# Shaping an antibody interface on a HigA antidote protein

The antibody covers a mostly helical surface of a HigA family addiction module antidote protein from Duganella, where a hydrophobic patch lies beside several glutamates and a lysine. All structures and binding effects here are computational predictions, not measurements.

Target sequence: MSASLQEIHPGEILREEFMKPLGLSEAELVSALDVPGGELIALIAEAGPVTQNLARALAAHFKVSVQFWLNLQAAYDAGMKENGGRQ

Starting antibody Fv: VH: EVQLVQSGAEVKKPGESLKISCKGSGYTDTYGWIGWVRQMPGKGLEWMGIIFPASGEKRYSPSFQGQVTISADKSITTAYLQWSSLKASDTAMYYCARSPIFRAQVFQHWGQGTLVTVSS VL: DIVMTQTPLSSPVTLGQPASISCRSSQSLQRSKSRRGLYWLQQRPGQPPRLLIYEASNRASGVPDRFSGSGAGTDFTLKISRVEAEDVGVYYCMQTEEVPFTFGGGTKVEIK

Predicted starting complex, target first:
């Protein structure tokens, strides 16, 4: 599989590149970020986007930039658009 | 090109402290994980733990929890492994390895190793 | 912890002949979307380990095409189609599906 950011949902990045190496559960991260759990749970499940609120909270917690998270979302959105709404 | 350069070989006595380093360079992205791997003389590889230098978040293998401290100074792109009190059983080669944030290529780059010899 | 079992322990091979190394995990390494958390490392004598194969079947940069990986679930294989002198060393499989990450015991490839 190509490693293009355009084809990788930001939720996969959060799970595989941050949560898994740290052994963090969904519940632990919801508690740590102090955000409404619904947006975070949806992101982890690849059922929702990186919102501005999530980008700020994730950036504060993991000490990556807010723009890092927003760029992941933008790359994913661009990939979905280029594929013509591919199912 | 990414390079990891480790501090030089160490000869120590039991009970002494030690801090070894792993300095990175050549990163095209600013985020990645640094792992530490032990190889005892004539033995295989053992994962000791991992750190995300940007946040300082880290995890240890249960076998090494409480035995060593992993740390990082992101301002000089350096990770550290340290002991407060060395034992003869700590005699081994210690490697650092880096995984980029998209960890499909976990441990893509390795340091040259630091040989630690602990003997009375 | 996921236990990784490698066979054989030693693989003496005539130059130019194939070698095959097996790695079995105590739990599935299968991820969603057909990804697999299985990696192969090569350690030449006196050198640090080197990433050889990532996600079971993909060659790392600079790895010759005589190396190939395959497998899924709990059973994985590394093949060297024609062993060369530079391929001497110890080969390790490694899983990254759960912390702690764990290695197989290693397989020594040597020229007989």
């Amino acid at each position: 599989m190509s490693a293009s950011l355009q084809e990788i949902h930001p939720g996969e990045i959060l799970r595989e590149e941050f949560m898994k190496p740290l052994g963090l559960s969904e519940a632990e991260l919801v508690s740590a970020l102090d955000v409404p759990g619904g947006e975070l749970i949806a992101l982890i499940a690849e059922a929702g986007p990186v919102t501005q609120n999530l980008a700020r909270a994730l950036a504060a917690h993991f000490k990556v930039s807010v723009q890092f998270w927003l760029n992941l979302q933008a790359a994913y959105d661009a990939g979905m658009k280029e594929n013509g709404g591919r199912q | 090109e990414v390079q990891l350069v480790q501090s030089g070989a160490e000869v120590k006595k039991p009970g002494e402290s030690l801090k070894i380093s792993c300095k990175g360079s050549g990163y095209t992205d600013t985020y990645g994980w640094i792992g530490w791997v032990r190889q005892m003389p004539g033995k295989g590889l053992e994962w000791m733990g991992i750190i995300f230098p940007a946040s300082g978040e880290k995890r240890y293998s249960p076998s090494f929890q409480g035995q060593v401290t992993i740390s990082a100074d992101k301002s000089i792109t350096t990770a550290y492994l340290q002991w407060s009190s060395l034992k003869a059983s700590d005699t081994a080669m210690y490697y650092c390895a880096r995984s980029p944030i998209f960890r499909a290529q976990v441990f893509q780059h390795w340091g040259q190793g630091t040989l630690v010899t602990v003997s009375s | 912890d996921i236990v990784m079992t490698q066979t054989p322990l030693s693989s003496p091979v005539t130059l130019g002949q194939p070698a095959s190394i097996s790695c079995r995990s105590s739990q599935s390494l299968q991820r969603s979307k057909s990804r697999r958390g299985l990696y192969w490392l090569q350690q030449r004598p006196g050198q640090p380990p080197r990433l050889l194969i990532y996600e079971a079947s993909n060659r790392a940069s600079g790895v010759p095409d005589r190396f190939s990986g395959s497998g899924a679930g709990t059973d994985f294989t590394l093949k060297i189609s024609r062993v060369e002198a530079e391929d001497v060393g110890v080969y390790y499989c490694m899983q990254t599906e759960e912390v702690p990450f764990t290695f197989g015991g290693g397989t020594k490839v040597e020229i007989k």

Numbering is sequential along each chain. Antibody residues are marked heavy or light, and unmarked residues belong to the target. Each mutant is built from and compared with the incumbent, the best design so far.

## 1. Light R31S

Light R31, in CDR-L1, sits near the target's K20, another positive charge. Does serine send predicted binding up, down, or leave it flat?

Up. The serine hydrogen-bonds to E16, and this bond, relief from charge repulsion, or both probably explain the gain. This mutant becomes the incumbent.

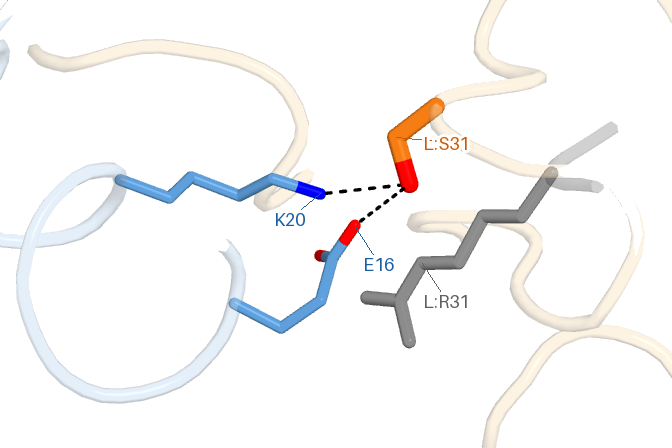
Light R31S near E16 and K20, with the old side chain gray, the new one orange and target residues blue. Here and below, any dashes link polar atoms that lie close in one sampled model; the text counts only contacts that most of the models share.

## 2. Heavy Y31D, heavy W33F, light S31K

In CDR-H1, heavy Y31 rests against V64 and F68 and hydrogen-bonds to the S65 backbone, while heavy W33 covers P21 and L22 and bonds to the E17 backbone. Light S31 bonds to E16. Do these substitutions impair binding?

Yes, the prediction is weaker. Aspartate only grazes V64, phenylalanine loses the E17 bond, and lysine forms a salt bridge with E16 but returns positive charge beside K20. Any of these could contribute.

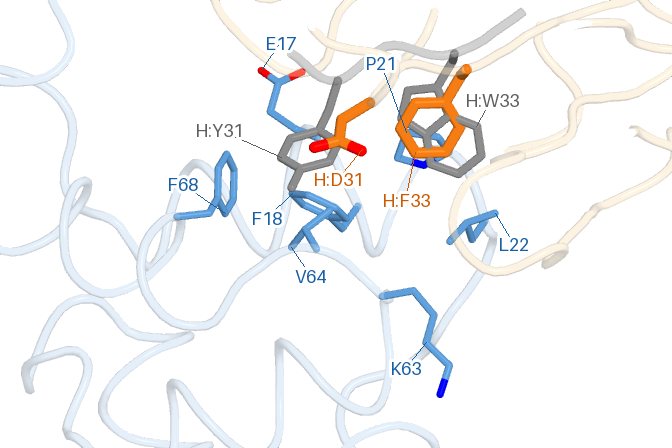
Heavy W33F and heavy Y31D, with E17, P21, L22, V64 and F68.

## 3. Heavy S55I, heavy A104K

Heavy S55, in CDR-H2, touches K63, and the backbone of heavy A104, in CDR-H3, hydrogen-bonds to E17. True or false: this mutant would outperform the incumbent?

False: it is predicted to underperform badly. Isoleucine keeps the K63 contact and lysine pairs with E12, but heavy Y31 loses its S65 bond and heavy F52 leaves V64. Disturbing these neighbours may outweigh the added charge pairing.

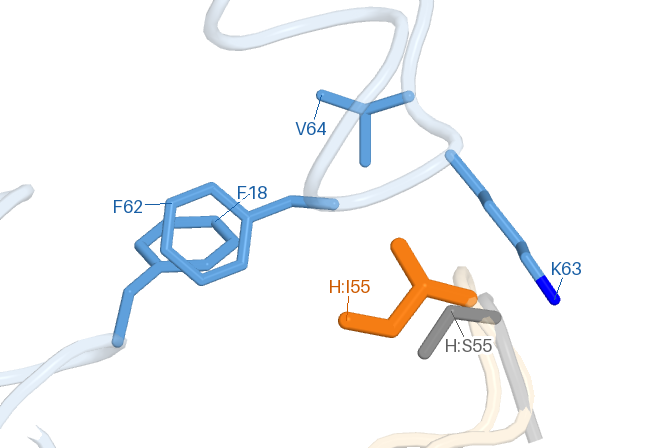
Heavy S55I near F62, K63 and V64, with the old binder laid onto the new pose.

## 4. Heavy E57L, heavy Q105T

Heavy E57, in CDR-H2, lies against L22, while heavy Q105, in CDR-H3, has no lasting target contact. What's the verdict on this pair?

Favourable: modelled binding improves, and both substitutions are kept. Leucine reaches H61 and F62 as well as L22, and threonine meets K20. A nonpolar side chain plausibly suits the L22 patch better than a carboxylate, though neither substitution is tested alone.

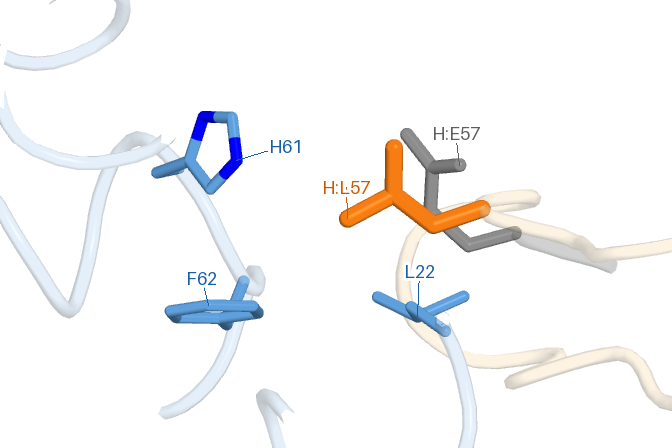
Heavy E57L beside L22, H61 and F62.

## 5. Heavy W33F

Heavy W33 contacts F18, P21 and L22 and donates a hydrogen bond to the E17 backbone. With phenylalanine, is predicted binding up, down, or flat?

Flat, so the incumbent stays. The smaller ring gives up E17 and F18 but holds P21 and L22, and light F101 now meets P21. Aromatic packing may matter more here than the hydrogen bond.

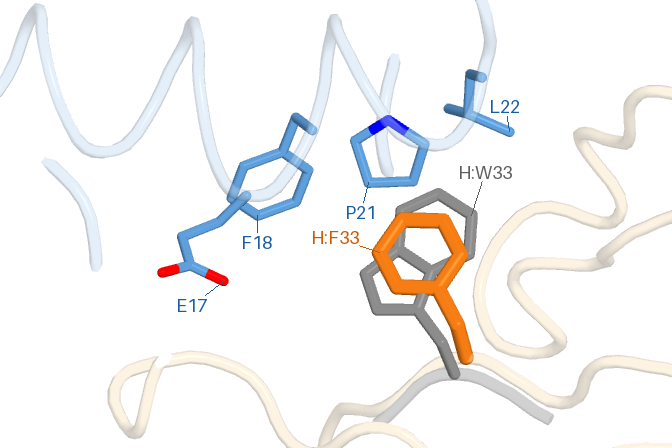
Heavy W33F with E17, F18, P21 and L22.

## 6. Heavy Y31T, heavy S55F, light T96A

Heavy Y31 engages V64, S65 and F68, heavy S55 lies against F62 and K63, and light T96, in CDR-L3, brushes K20. Is binding impaired by these substitutions?

Yes, severely, in the prediction. No reliable bound arrangement emerges, so contacts cannot explain the drop.

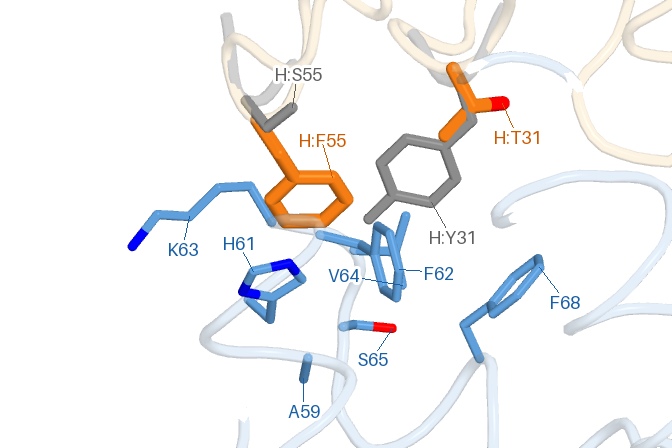
Heavy S55F and heavy Y31T laid onto the earlier design's pose, near F62, K63, V64 and F68.

## 7. Heavy S55I, heavy L57I

Heavy S55 touches F62 and K63, and heavy L57 spans L22, H61 and F62. True or false: isoleucine at both positions would beat the incumbent?

False, with far weaker binding expected. The pose is too uncertain to read. Side chains that branch next to the backbone may fit this loop poorly, but that is conjecture.

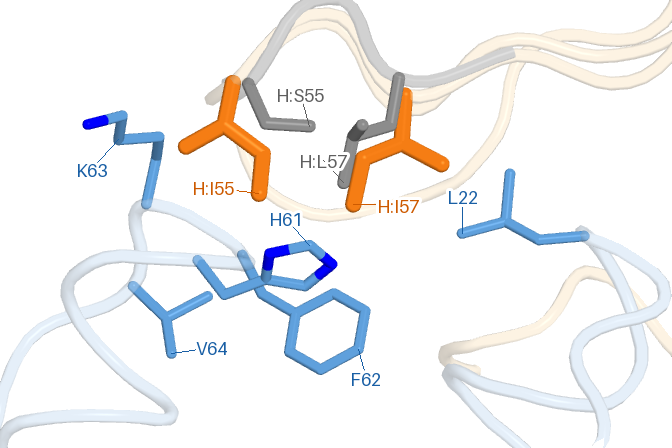
Heavy S55I and heavy L57I laid onto the earlier design's pose, near L22, H61, F62 and K63.

## 8. Heavy Y31R, heavy I101P, light V99I

Heavy Y31 holds V64, S65 and F68, heavy I101 in CDR-H3 contacts F18 and F68, and light V99 in CDR-L3 skims K20, P21 and G23. What's the verdict?

Unfavourable, with weaker predicted binding. Light I99 settles against P21 and G23, but arginine retains only F68 and proline merely grazes E17. Lost hydrophobic packing probably outweighs the gain.

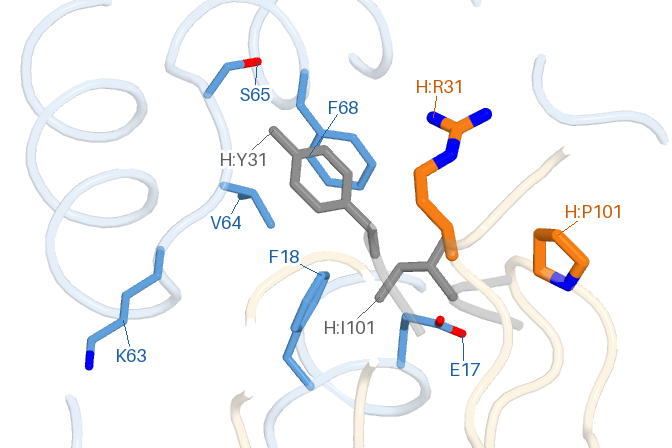
Heavy Y31R and heavy I101P with E17, F18, V64, S65 and F68.

## 9. Heavy A54E, heavy L57V, heavy A104Y

Heavy A54, in CDR-H2, brushes K63, heavy L57 covers L22, H61 and F62, and heavy A104 touches and bonds to E17. Up, down, or flat?

Computed binding goes sharply down. Glutamate still hardly reaches K63, valine keeps only L22, and tyrosine lies across E12, E16 and E17. Heavy Y31 and heavy R103 lose their bonds to S65 and E17 respectively. Reduced coverage of F62, which heavy S55 also leaves, may contribute.

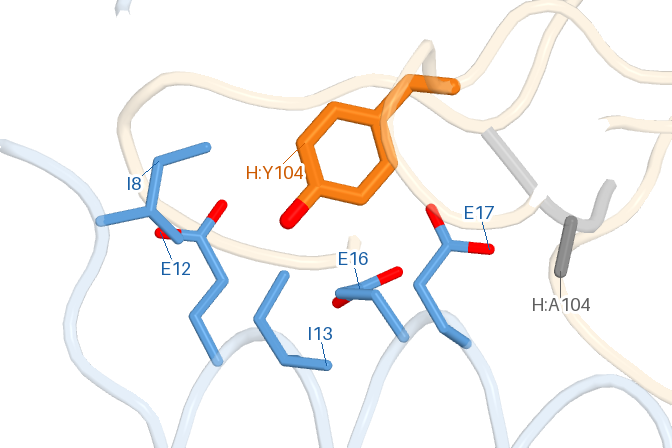
Heavy A104Y near E12, E16 and E17, with the old binder laid onto the new pose.

## 10. Heavy Y31F

Heavy Y31 sits against V64 and F68 and bonds to the S65 backbone. Is binding impaired by removing just its hydroxyl?

Yes, modelled binding weakens. Phenylalanine keeps V64 but loses S65 and F68, suggesting that the hydroxyl both supplies a hydrogen bond and positions the ring.

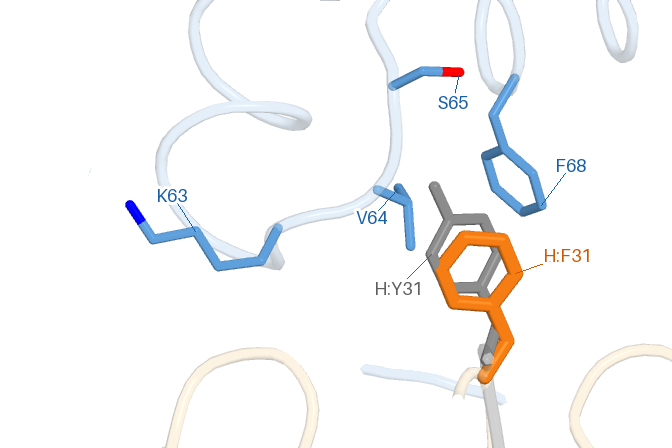
Heavy Y31F with V64, S65 and F68.

## 11. Heavy I101N, light R35H

Heavy I101 contacts F18 and F68. Light R35, in CDR-L1, touches E16 and forms salt bridges with E12 and E17. True or false: this mutant would outperform the incumbent?

False, it is predicted to underperform. Asparagine finds no stable partner, and the mostly uncharged histidine keeps only E16. Heavy F102 also leaves L5 and L72. A new salt bridge from heavy R103 to E17 apparently cannot offset these losses.

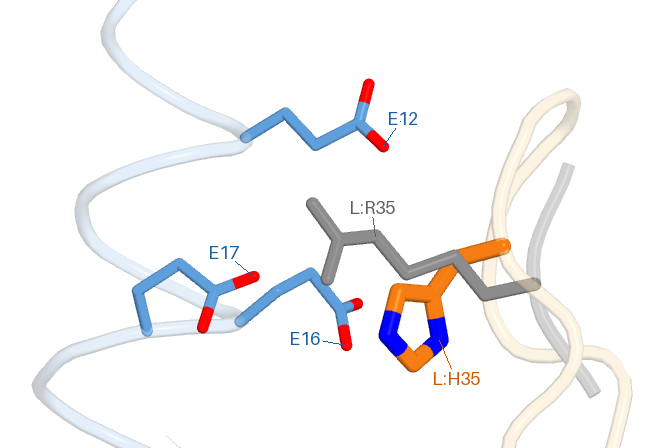
Light R35H with E12, E16 and E17.

## 12. Heavy S55A, heavy F102Y, light F101E

Heavy S55 touches F62 and K63, heavy F102 in CDR-H3 nestles among L5, I13, F68 and L72, and light F101 in CDR-L3 grazes P21. What's the verdict?

Strongly unfavourable for predicted binding. Alanine keeps the serine's contacts, but tyrosine loses I13 and L72, and glutamate makes no lasting contact. Adding polar groups beside hydrophobic surface is one plausible cost.

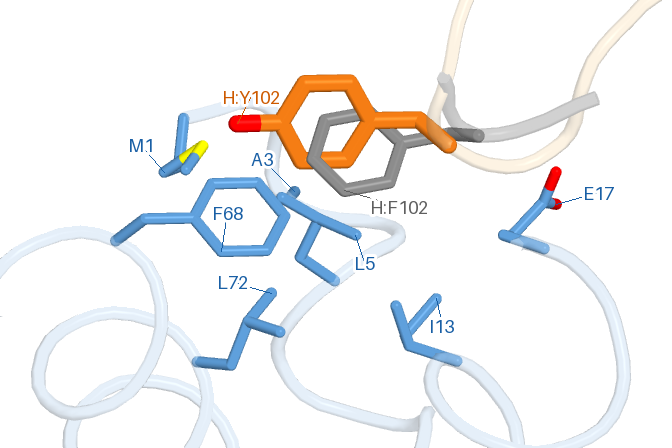
Heavy F102Y with L5, I13, F68 and L72.

## 13. Heavy F102V, heavy R103D, heavy A104H

Heavy F102 contacts L5, I13, F68 and L72, while heavy R103 and heavy A104 bond to E17 through their backbones. Up, down, or flat?

Far down, by prediction. Valine reaches only I13 and F68, and aspartate loses the backbone bond, though histidine touches I8 and bonds to E17. Both a smaller hydrophobic anchor and an acid near E17 could hurt.

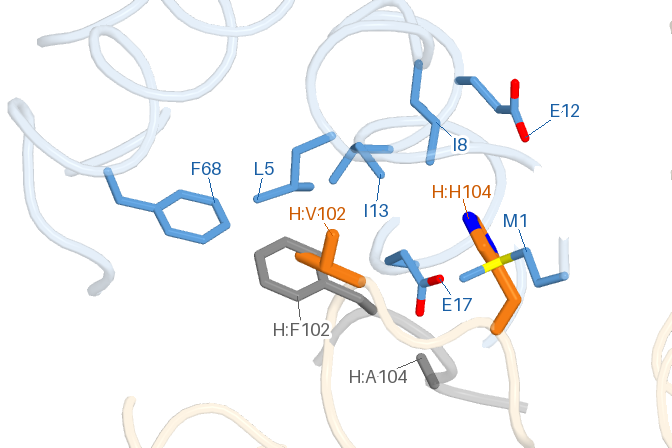
Heavy F102V and heavy A104H with L5, I8, I13, E17 and F68.

## 14. Heavy A104Y

Heavy A104 rests on E17 and bonds to it through the backbone. Is binding impaired by tyrosine here?

No, predicted binding is about preserved, and the incumbent stays. Tyrosine bonds to E12 and lies along E16 and E17, perhaps offsetting losses such as light R35's salt bridge with E17. This suggests that mutant 9's drop involves its other substitutions.

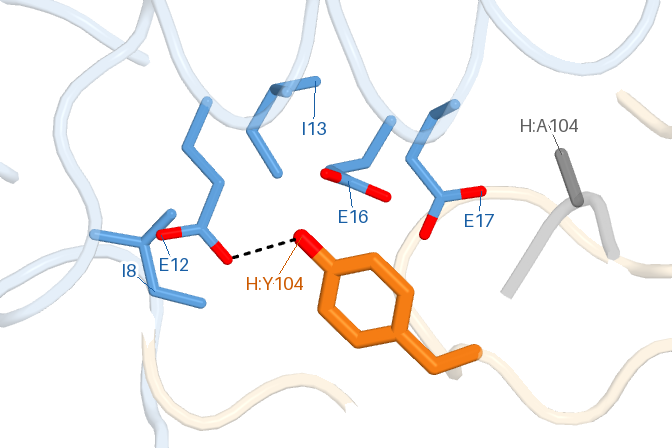
Heavy A104Y beside E12, E16 and E17, with the old binder laid onto the new pose.

## 15. Heavy Y31K, heavy L57F

Heavy Y31 engages V64, S65 and F68, and heavy L57 covers L22, H61 and F62. True or false: this pair would beat the incumbent?

False: it is expected to fall far short. Phenylalanine keeps the leucine's partners, whereas lysine retains only V64. Losing the tyrosine is the likelier cause, given mutant 10, though the bulkier phenylalanine may contribute.

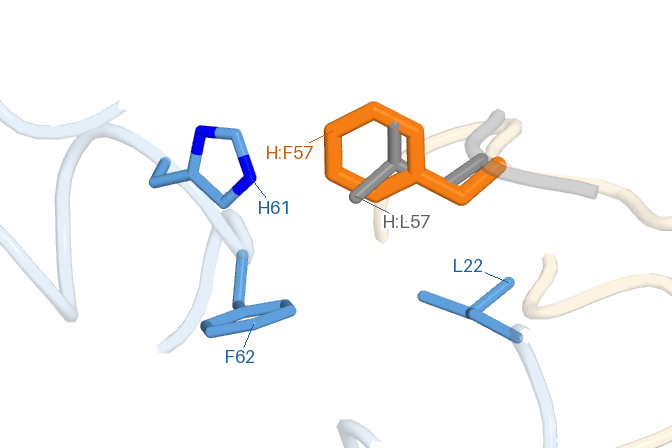
Heavy L57F with L22, H61 and F62.

## 16. Heavy G32V, heavy K58T, heavy V106T

Heavy G32 in CDR-H1 and heavy V106 in CDR-H3 make no lasting target contact, and heavy K58 in CDR-H2 only brushes L22. What's the verdict?

Favourable: predicted binding improves, and all three substitutions are kept. None gains a contact, although heavy T105 now rests on P21. The contacts do not clearly explain the result; an effect on loop shape is possible.

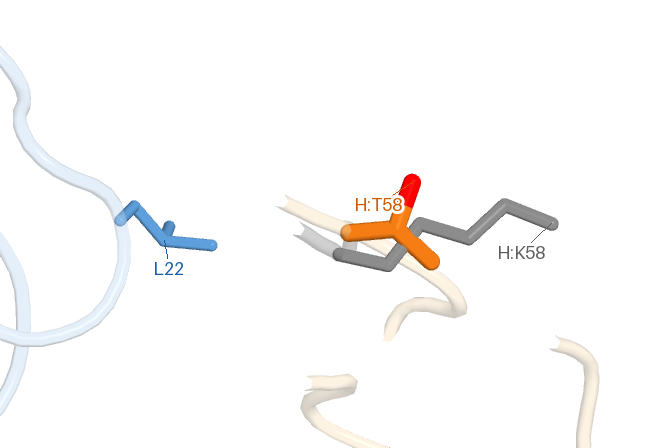
Heavy K58T near L22.

## What this target wants from a binder

Mutant 16 is the best design, predicted to bind far better than the start. It carries light R31S and the heavy substitutions G32V, E57L, K58T, Q105T and V106T.

Final sequence: VH: EVQLVQSGAEVKKPGESLKISCKGSGYTDTYVWIGWVRQMPGKGLEWMGIIFPASGLTRYSPSFQGQVTISADKSITTAYLQWSSLKASDTAMYYCARSPIFRATTFQHWGQGTLVTVSS VL: DIVMTQTPLSSPVTLGQPASISCRSSQSLQSSKSRRGLYWLQQRPGQPPRLLIYEASNRASGVPDRFSGSGAGTDFTLKISRVEAEDVGVYYCMQTEEVPFTFGGGTKVEIK

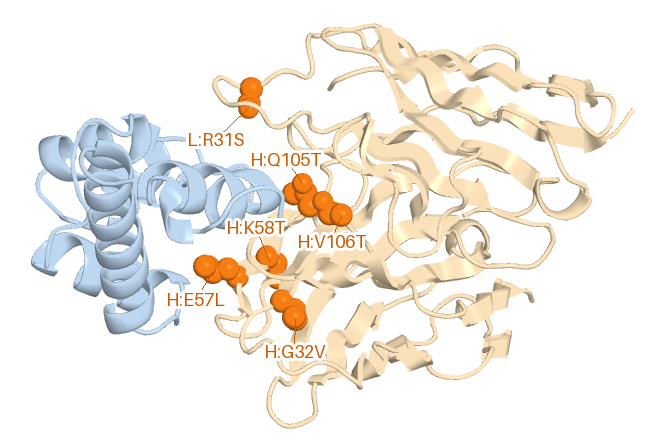
The final complex, with the target pale blue, the binder pale orange and side chains that differ from the start as orange spheres.

The predictions favour broad coverage of the hydrophobic patch. The clearest preference is tyrosine at heavy 31, with its ring on V64 and F68 and a hydrogen bond to S65. Heavy 33 accepts tryptophan or phenylalanine over P21 and L22. Evidence from combined substitutions also favours heavy F102 among L5, I13, F68 and L72, heavy I101 on F18, heavy L57 across L22, H61 and F62, and serine at heavy 55.

Along the charged stretch, the favoured design pairs light R35 with E12 and E17, pairs light E97 with K20, and offers CDR-H3 backbone bonds to E17. Heavy 104 tolerates alanine or tyrosine.

The predictions argue against positive charge at light 31 near K20, smaller or more polar replacements for heavy I101 and heavy F102, and new salt bridges gained at the expense of existing packing.